# Fitting a nanobody to the MCM-like protein MJ0961

How can a binder grip a surface where greasy side chains lie among charged and polar ones? This site on MJ0961, an MCM-like protein from Methanocaldococcus jannaschii, spreads that mixture across strands, helices and loops. Burying hydrocarbon is generally favorable, but polar groups stripped of water need new partners.

Target sequence: RNEELIETLNELGRKKNIIDILSNYLISQIKGYELVKKAIFLQQIKGAFKFLPDGTPLRRDSHILLITDPGIGKSTMLRRIARLFPQNAYASVTTATGGGLTAIVTREATEIGDGWVVKPGVFVRANEGTACIDELTVDKNVMKYILEAMESQTIHVNKGGINVKLPARCAVLAACNPKRGRFDRNLTVIEQIDIPAPLLSRFDLIFPLMDKPNRKSDEEIAEHILNTHIETATKDYKILGAIDIDGITVDEKLLKYYIIYARSCAYIEENQDLYLGEFDETKLIMPYLTDKAKKMIKKYYLEMRKLGEGDNPIPITARQLEAIIRIAEMHAKARLSDKVEDVDAEVAISIIDDCLKQVAYD

Starting nanobody: EVQLVESGGGVVQPGGSLRLSCAASGFTFSDYALYWYRQAAGIERELIASIDTGGDTNYVDSVKGRFTISRDNSENTMYLQMNSLRAEDTGLYYCATDYYDFLTGSEYDYWGQGTLVTVSS

The two are predicted to dock like this:
């Protein structure tokens, strides 16, 4: 619709490291963790719209679990993402109920008596967005509602003559602490996860974030931040919290536009709600998987299967293959490409491989 | 097993105040929406206040600004603070609860026995 805006977005998409830059901008409050930030940024882009032959939509959302030591900033990350779009939502399991996550059905007074009222829970409010779920491991009964919502992506209410299906097609960004509140370096990561296997298997990406004392890494982070502040202070900008990318000023608004533009595969039609990414799915050009990318992903998956024949506590299934494909699609869309190429496959594999090595072997 | 026990009813003059309590047992209190109903002689039960699991409240117009529903999940108790009582507030006051289990589709409705409130000069 806005030709100047579209030209700016296309120019950004052509930058070689645009995904790294935007992911760091999205979660600038937290030092380091670039791969985690990239994964969360790609999660906001979503995978390709695809359908099974019977018309059933394939899942395009990836689910991310953060398992962190205290003080890393997991709640800060979750709240930042929750505020990114109106369709993103935040809940802490410490204060949530099963109804608060799914749907609350209550009676309320009306002029002619009492009536049933359905109030959407977090998963319904986050439909087509991201549900940010903090303190995941606090209540095992609440975990059952989370598992069901993630599996069905629909909340069915049949009470008091009300029979409705509420869509809950959302990405999940969840966070918790290890069993003992903090990682023990003498134990593997998988030994310290207090989540039942059915729920754990729903997460495409599991990131352990440990508060490791590392003087070299801390010094590098501190120096980078200080240099960034020096460079920012010398620039003639009036917009707080903006960055410059080759003469283009990128602020919160432009970041949101870029994400929506990438979701739609460079399609913005007149009268669409740009912040929600609502669009006619029949007009979208989704990136297709090239033969070279397909071969790379297949090869890695088969290597994962071979490794999983040992004593692997996390099941290696077709879900991991689908997860790699979704992440590769997200990466292709994030660079405004109509093709999932080998570079996209490499990034998706890198993210998955890093997660598996940290959880299974670290 | 599931029990709702109202208390705090009594006789009070017009303009006075009463605080009703509903003590609950036999279920996970924080998962349930809670209600106060009243029944005047010769009239059907009327929903007068509700509070959901998130703490949102709703009132019938005749009690707005005078009655306050609240819940204390740590004590498994719901309250109704009734101020500026009127003769037409006389009746039997019931606490009630319901729950919809999204996983099973099951419904649960429970009622107390009621506590009498009389507003007379």

All structures and binding outcomes here are computed predictions, with no experimental measurement behind them. Residues are numbered sequentially along each chain, not by an antibody scheme. Each mutant is made from and compared with the working design, the best one so far, and substitutions always belong to the nanobody.

## Facing the strand from target I104 to R107

What does A33T/D61K do, in CDR1 and the framework?

Result: Predicted binding is essentially unchanged, and the starting design stays. Threonine rests against target T106 just as alanine does, finding no new partner. Position 61 makes no lasting contact with the target, whichever charge it carries.

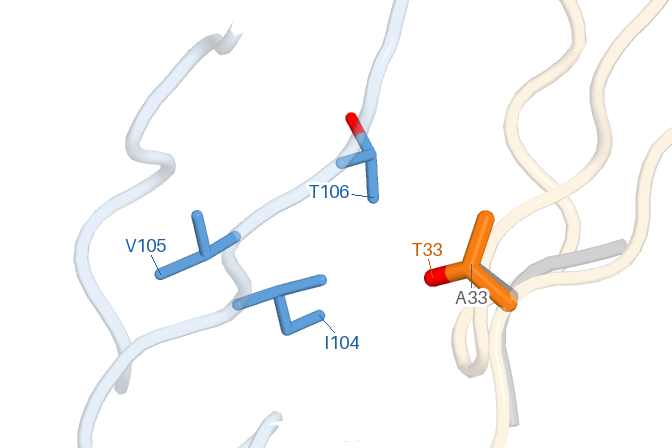
A33T beside target I104, V105 and T106, with the old side chain gray, the new one orange and target residues blue. Here and below, any dashes link polar atoms that lie close in one sampled model; the discussion ignores those that don't recur across predictions.

What happens when CDR3 trades a charge for a ring in D98F?

Result: The complex is predicted to be about as stable as before, so the aspartate stays. Binder D98 forms salt bridges with target R107 and K159 and touches W116. Phenylalanine instead lies against target R107 and hydrogen-bonds through its backbone to T106 and R107. The pose shifts, bringing CDR1 onto target I104 and K119 while some framework contacts disappear, so gains and losses may cancel.

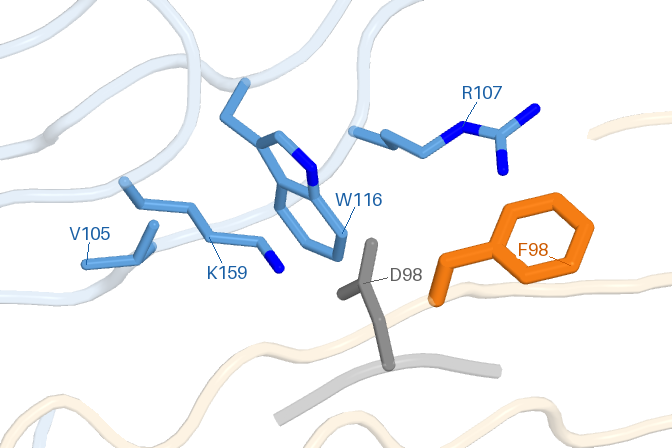
D98F with target R107, W116 and K159.

How does A33I, a branched hydrocarbon in CDR1, fare?

Result: It is predicted to improve binding greatly and becomes the working design. Alanine reaches only target T106, whereas isoleucine spans both I104 and T106. Side chains two apart on a strand point the same way, and covering this pair plausibly buries more nonpolar surface. The gain comes despite a lost hydrogen bond between binder Y37 and target R107.

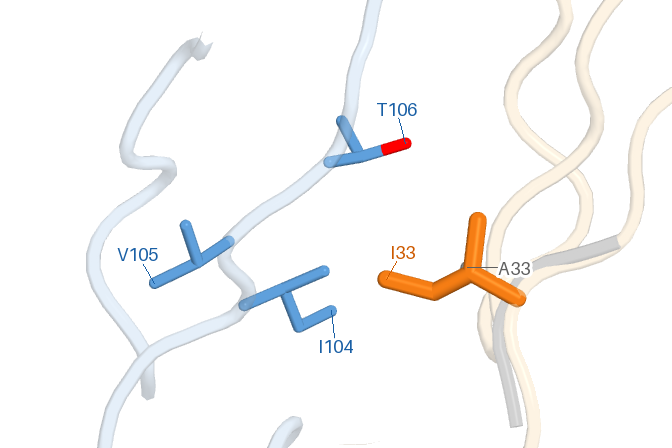
A33I with target I104, V105 and T106.

## Around target G100 and the nearby loops

What follows from I33T/G54Y, which alters both CDR1 and CDR2?

Result: Predicted binding holds level, and neither substitution is kept. Binder T33 retains target T106 but releases I104, and binder Y35 loses its hydrogen bond to T106. The new tyrosine covers target G100 and I104 and hydrogen-bonds to the G100 backbone, perhaps making up for those losses.

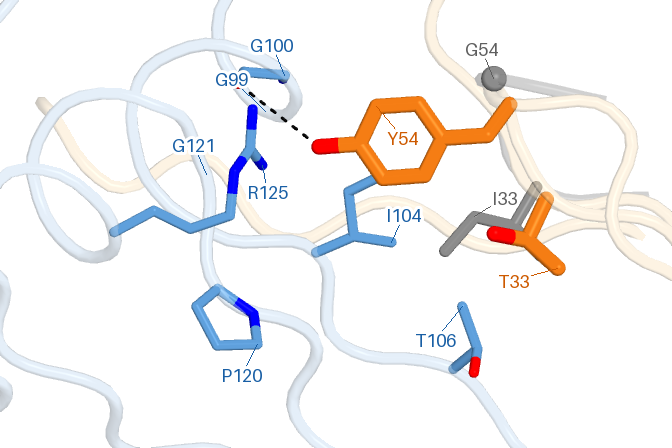
I33T/G54Y with target G100, I104 and T106.

What if that tyrosine accompanies a CDR1 arginine, in S30R/G54Y?

Result: No appreciable change in stability is predicted, and the working design stands. Binder S30 only grazes target T97, while arginine reaches the A96 backbone with a hydrogen bond and D139 with a salt bridge. Binder Y54 again engages target G100 and I104, where glycine has no steady contact. These added contacts do not explain the flat outcome.

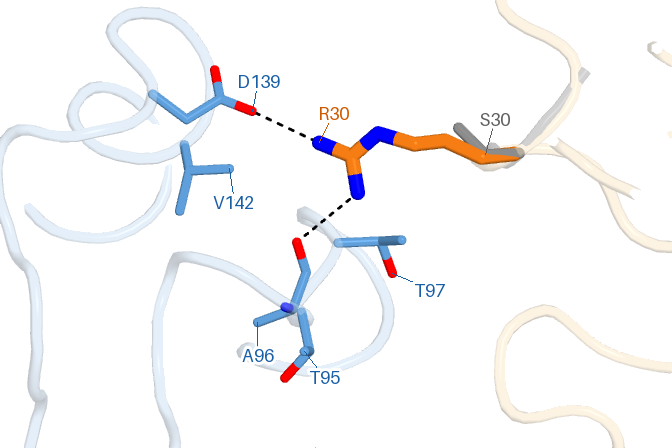
S30R with target A96, T97 and D139.

What does G54Y do alone?

Result: It leaves predicted binding about the same and is set aside. The ring settles on target G100 and I104, but binder I33 loses its hold on I104 and T106. Binder positions 33 and 54 may compete for one patch, so that a new contact merely replaces an old one.

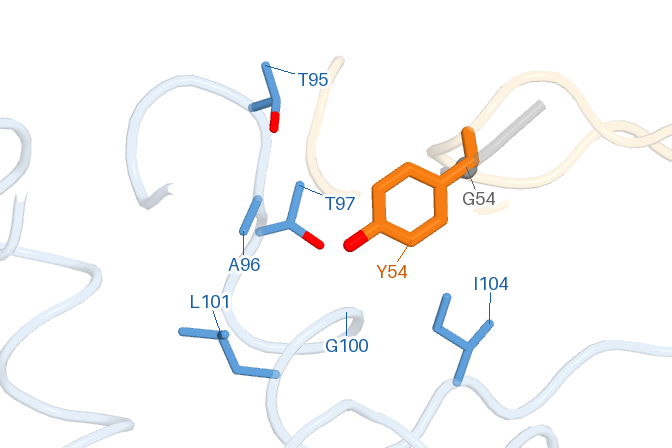
G54Y with target T97, G100 and I104.

## CDR3 at the target's Y145 helix, and the neighboring strands

How does the complex respond to I33T/F102W, which enlarges a CDR3 ring?

Result: The pair is predicted to destabilize it, with some doubt, and is not adopted. Binder F102 touches target I155, while tryptophan also spreads over T102, Y145 and E148 and hydrogen-bonds to T102. However, binder position 33 gives up target I104, and binder Y35 and D98 lose their polar links to target T106 and K159, respectively. Those losses may outweigh the broader ring.

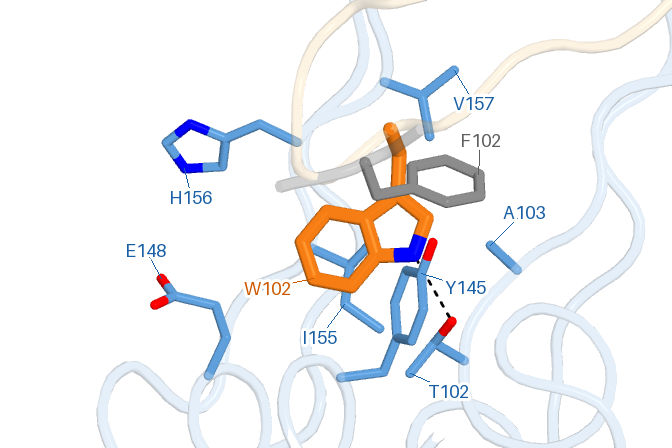
F102W with target T102, Y145, E148 and I155.

What about I33T/F102W/D109E, which also lengthens an acidic CDR3 side chain?

Result: This mutant is predicted to improve binding, and all three substitutions enter the working design. Binder T33 and W102 make the same contacts as in I33T/F102W, so the difference between the two mutants points to D109E. Yet neither acid at 109 steadily touches the target.

The effect may be indirect, through the shape of CDR3. Binder Y100 gains contact with target V105, binder D101 meets target Y145, and binder E107 forms a salt bridge with target K159, the lysine that binder D98 releases.

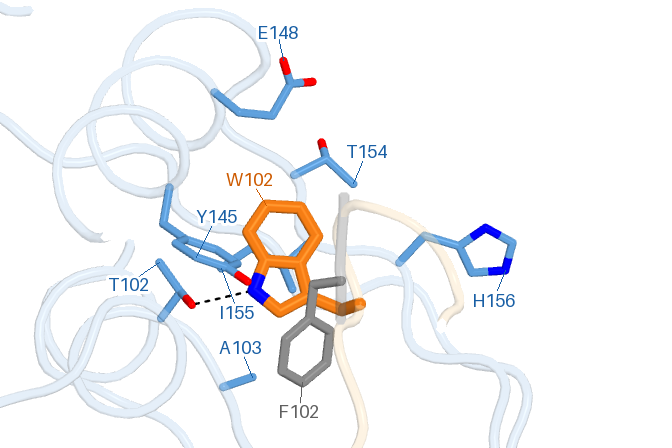
F102W, within I33T/F102W/D109E, with target T102, Y145, E148 and I155.

What comes of two larger side chains in CDR1 and CDR2, T33Q/G54Y?

Result: Predicted stability hardly moves, so T33 and G54 remain. Glutamine keeps threonine's contact with target T106, adds I104 and hydrogen-bonds to the V105 backbone. Tyrosine lies against target G100, I104 and K119 and bonds to the backbones of G100, P120 and G121. Binder V60 loses target A109, but the contacts alone do not show why so many additions bring no benefit.

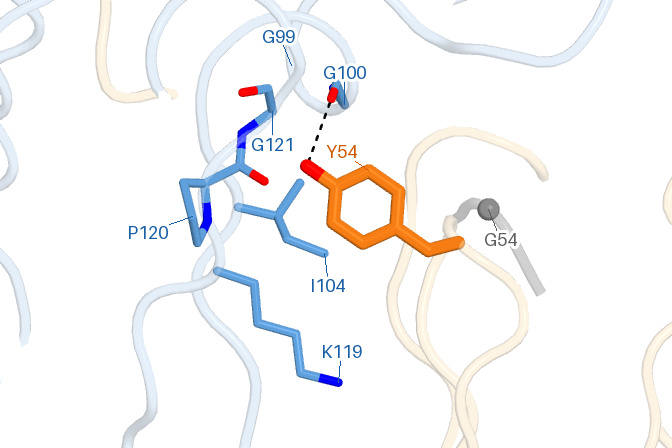
G54Y with target G100, I104, K119, P120 and G121.

How does CDR3 take to L103Y/S106R/E109D?

Result: The combination is predicted to impair binding severely and is dropped. Binder L103 lies along target K144, Y145 and E148 in the helix, while tyrosine keeps only the latter two. Binder R106, like the serine it replaces, finds no steady partner, and D109 only brushes target K159. A poorer fit on the helix or the reversal of D109E could contribute, but no single cause is isolated.

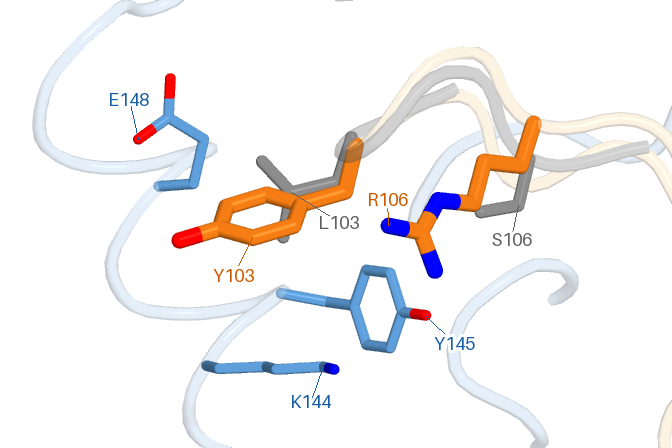
L103Y and S106R with target K144, Y145 and E148.

What is the effect of T53H/D98Q, in CDR2 and CDR3?

Result: A large destabilization of the complex is predicted, and the working design is retained. Histidine rests on target I104, which threonine only skims. At position 98, glutamine exchanges aspartate's contact with target W116 for packing and a hydrogen bond at R107. Meanwhile binder L47, N58 and V60 lose packing against target R107, E108 and A109, respectively, suggesting that the local gains loosen the fit farther along the strand.

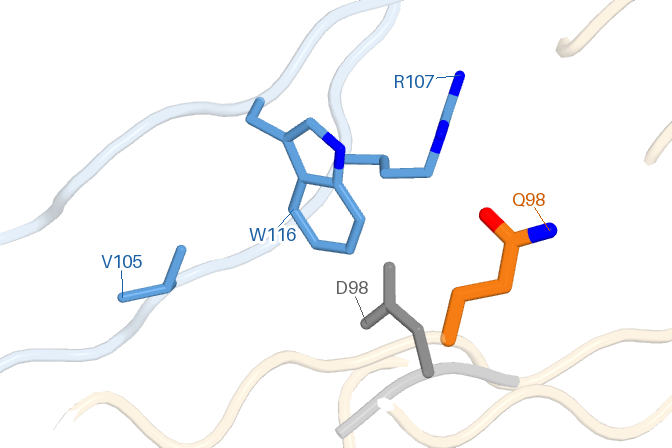
D98Q with target V105, R107 and W116.

## Around target T97 and across the strands

Where does T53I/S106R/E109D lead?

Result: It is predicted to impair binding and is not carried forward. Isoleucine in CDR2 turns threonine's glancing contacts with target T97 and I104 into real packing, while binder positions 106 and 109 have no steady partner before or after. This mutant shares S106R/E109D with the L103Y mutant, and both gain a hydrogen bond from binder Y99 to target Y145. The shared pair may rearrange CDR3 unfavorably, leaving the merit of T53I unknown.

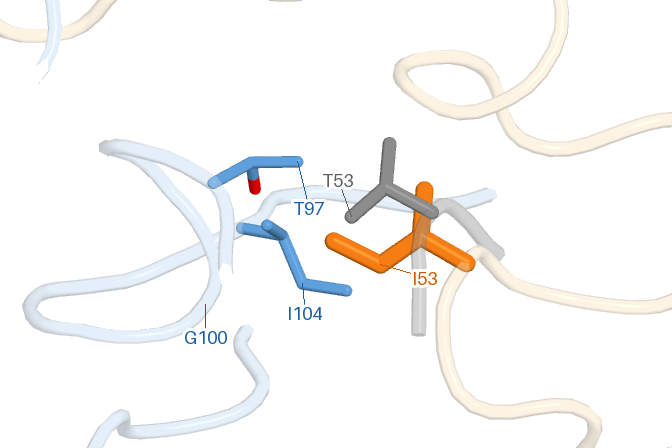
T53I with target T97, G100 and I104.

What does the CDR1 substitution S30R do by itself?

Result: It is predicted to stabilize the complex slightly and joins the working design. In place of serine's faint touch on target T97, arginine hydrogen-bonds to the A96 backbone and pairs with D139. Its length and positive charge appear to suit these loops. The same contacts bring no net gain in S30R/G54Y, so the small benefit probably depends on the surrounding sequence.

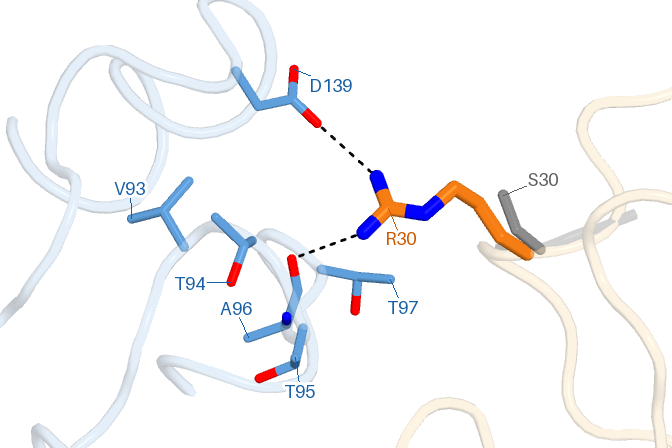
S30R with target T95, A96, T97 and D139.

How does R30E/Y35F/Y100Q, spanning CDR1 and CDR3, turn out?

Result: It is predicted to impair binding sharply and is discarded. The mutant cannot be placed reliably on the target, so only the old contacts offer clues. R30E puts a negative charge where arginine pairs with target D139. Y35F removes the hydroxyl that bonds to the target's R107 backbone, and Y100Q removes a ring lying across target V105, V157, N158 and K159. Any of these could matter.

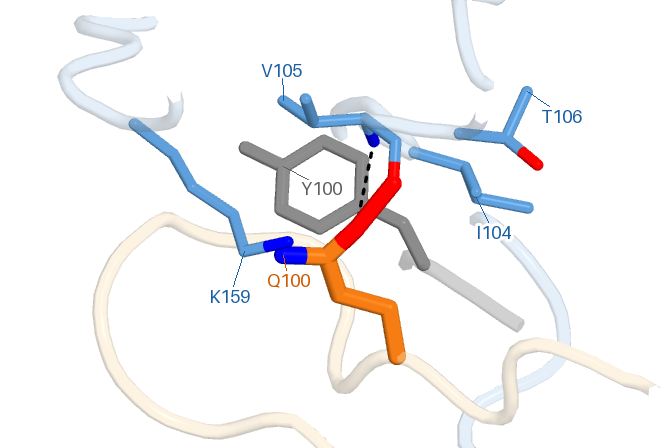
Y100Q, with the old binder laid onto the new pose, and target I104, V105, T106 and K159.

## The interface as a whole

The best design carries S30R/A33T/F102W/D109E. It is predicted to bind far better than the starting nanobody, and its interface is modelled with confidence.

Final sequence: EVQLVESGGGVVQPGGSLRLSCAASGFTFRDYTLYWYRQAAGIERELIASIDTGGDTNYVDSVKGRFTISRDNSENTMYLQMNSLRAEDTGLYYCATDYYDWLTGSEYEYWGQGTLVTVSS

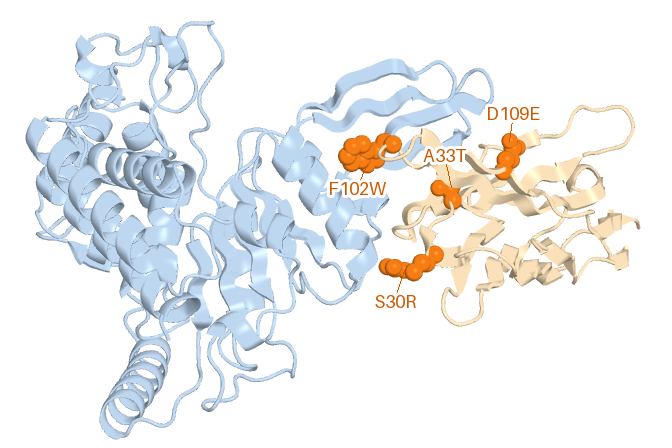
The final complex, with the target pale blue, the binder pale orange and side chains that differ from the start as orange spheres.

What does this target want from a binder? The predictions favor a CDR3 that combines broad rings with well-placed acids. Binder Y100 covers the target strands at V105 and V157 to K159, binder W102 spans target T102, Y145, E148 and I155, and binder L103 lies along the helix. The acids D98, D101 and E107 meet target W116, Y145 and K159, respectively. Alongside T33 and W102, glutamate is favored over aspartate at 109, despite making no steady contact.

Elsewhere, the favored design has hydrogen bonds from binder Y35 and N58 to the target backbone at R107 and A109, with binder L47 and V60 packing nearby. Binder D52 and R30 supply opposite charges for target K119 and D139. At binder position 33, isoleucine is strongly favored over alanine with the original CDR3, while threonine serves with the revised one.

The predictions argue against the combinations that disturb the packing of binder L103, replace T53 and D98 together, include S106R/E109D, or strip R30, Y35 and Y100 of their chemistry at once. They also give no reason to add contacts for their own sake: binder Y54 reaches the target in every mutant that carries it, yet none of those is predicted to improve binding.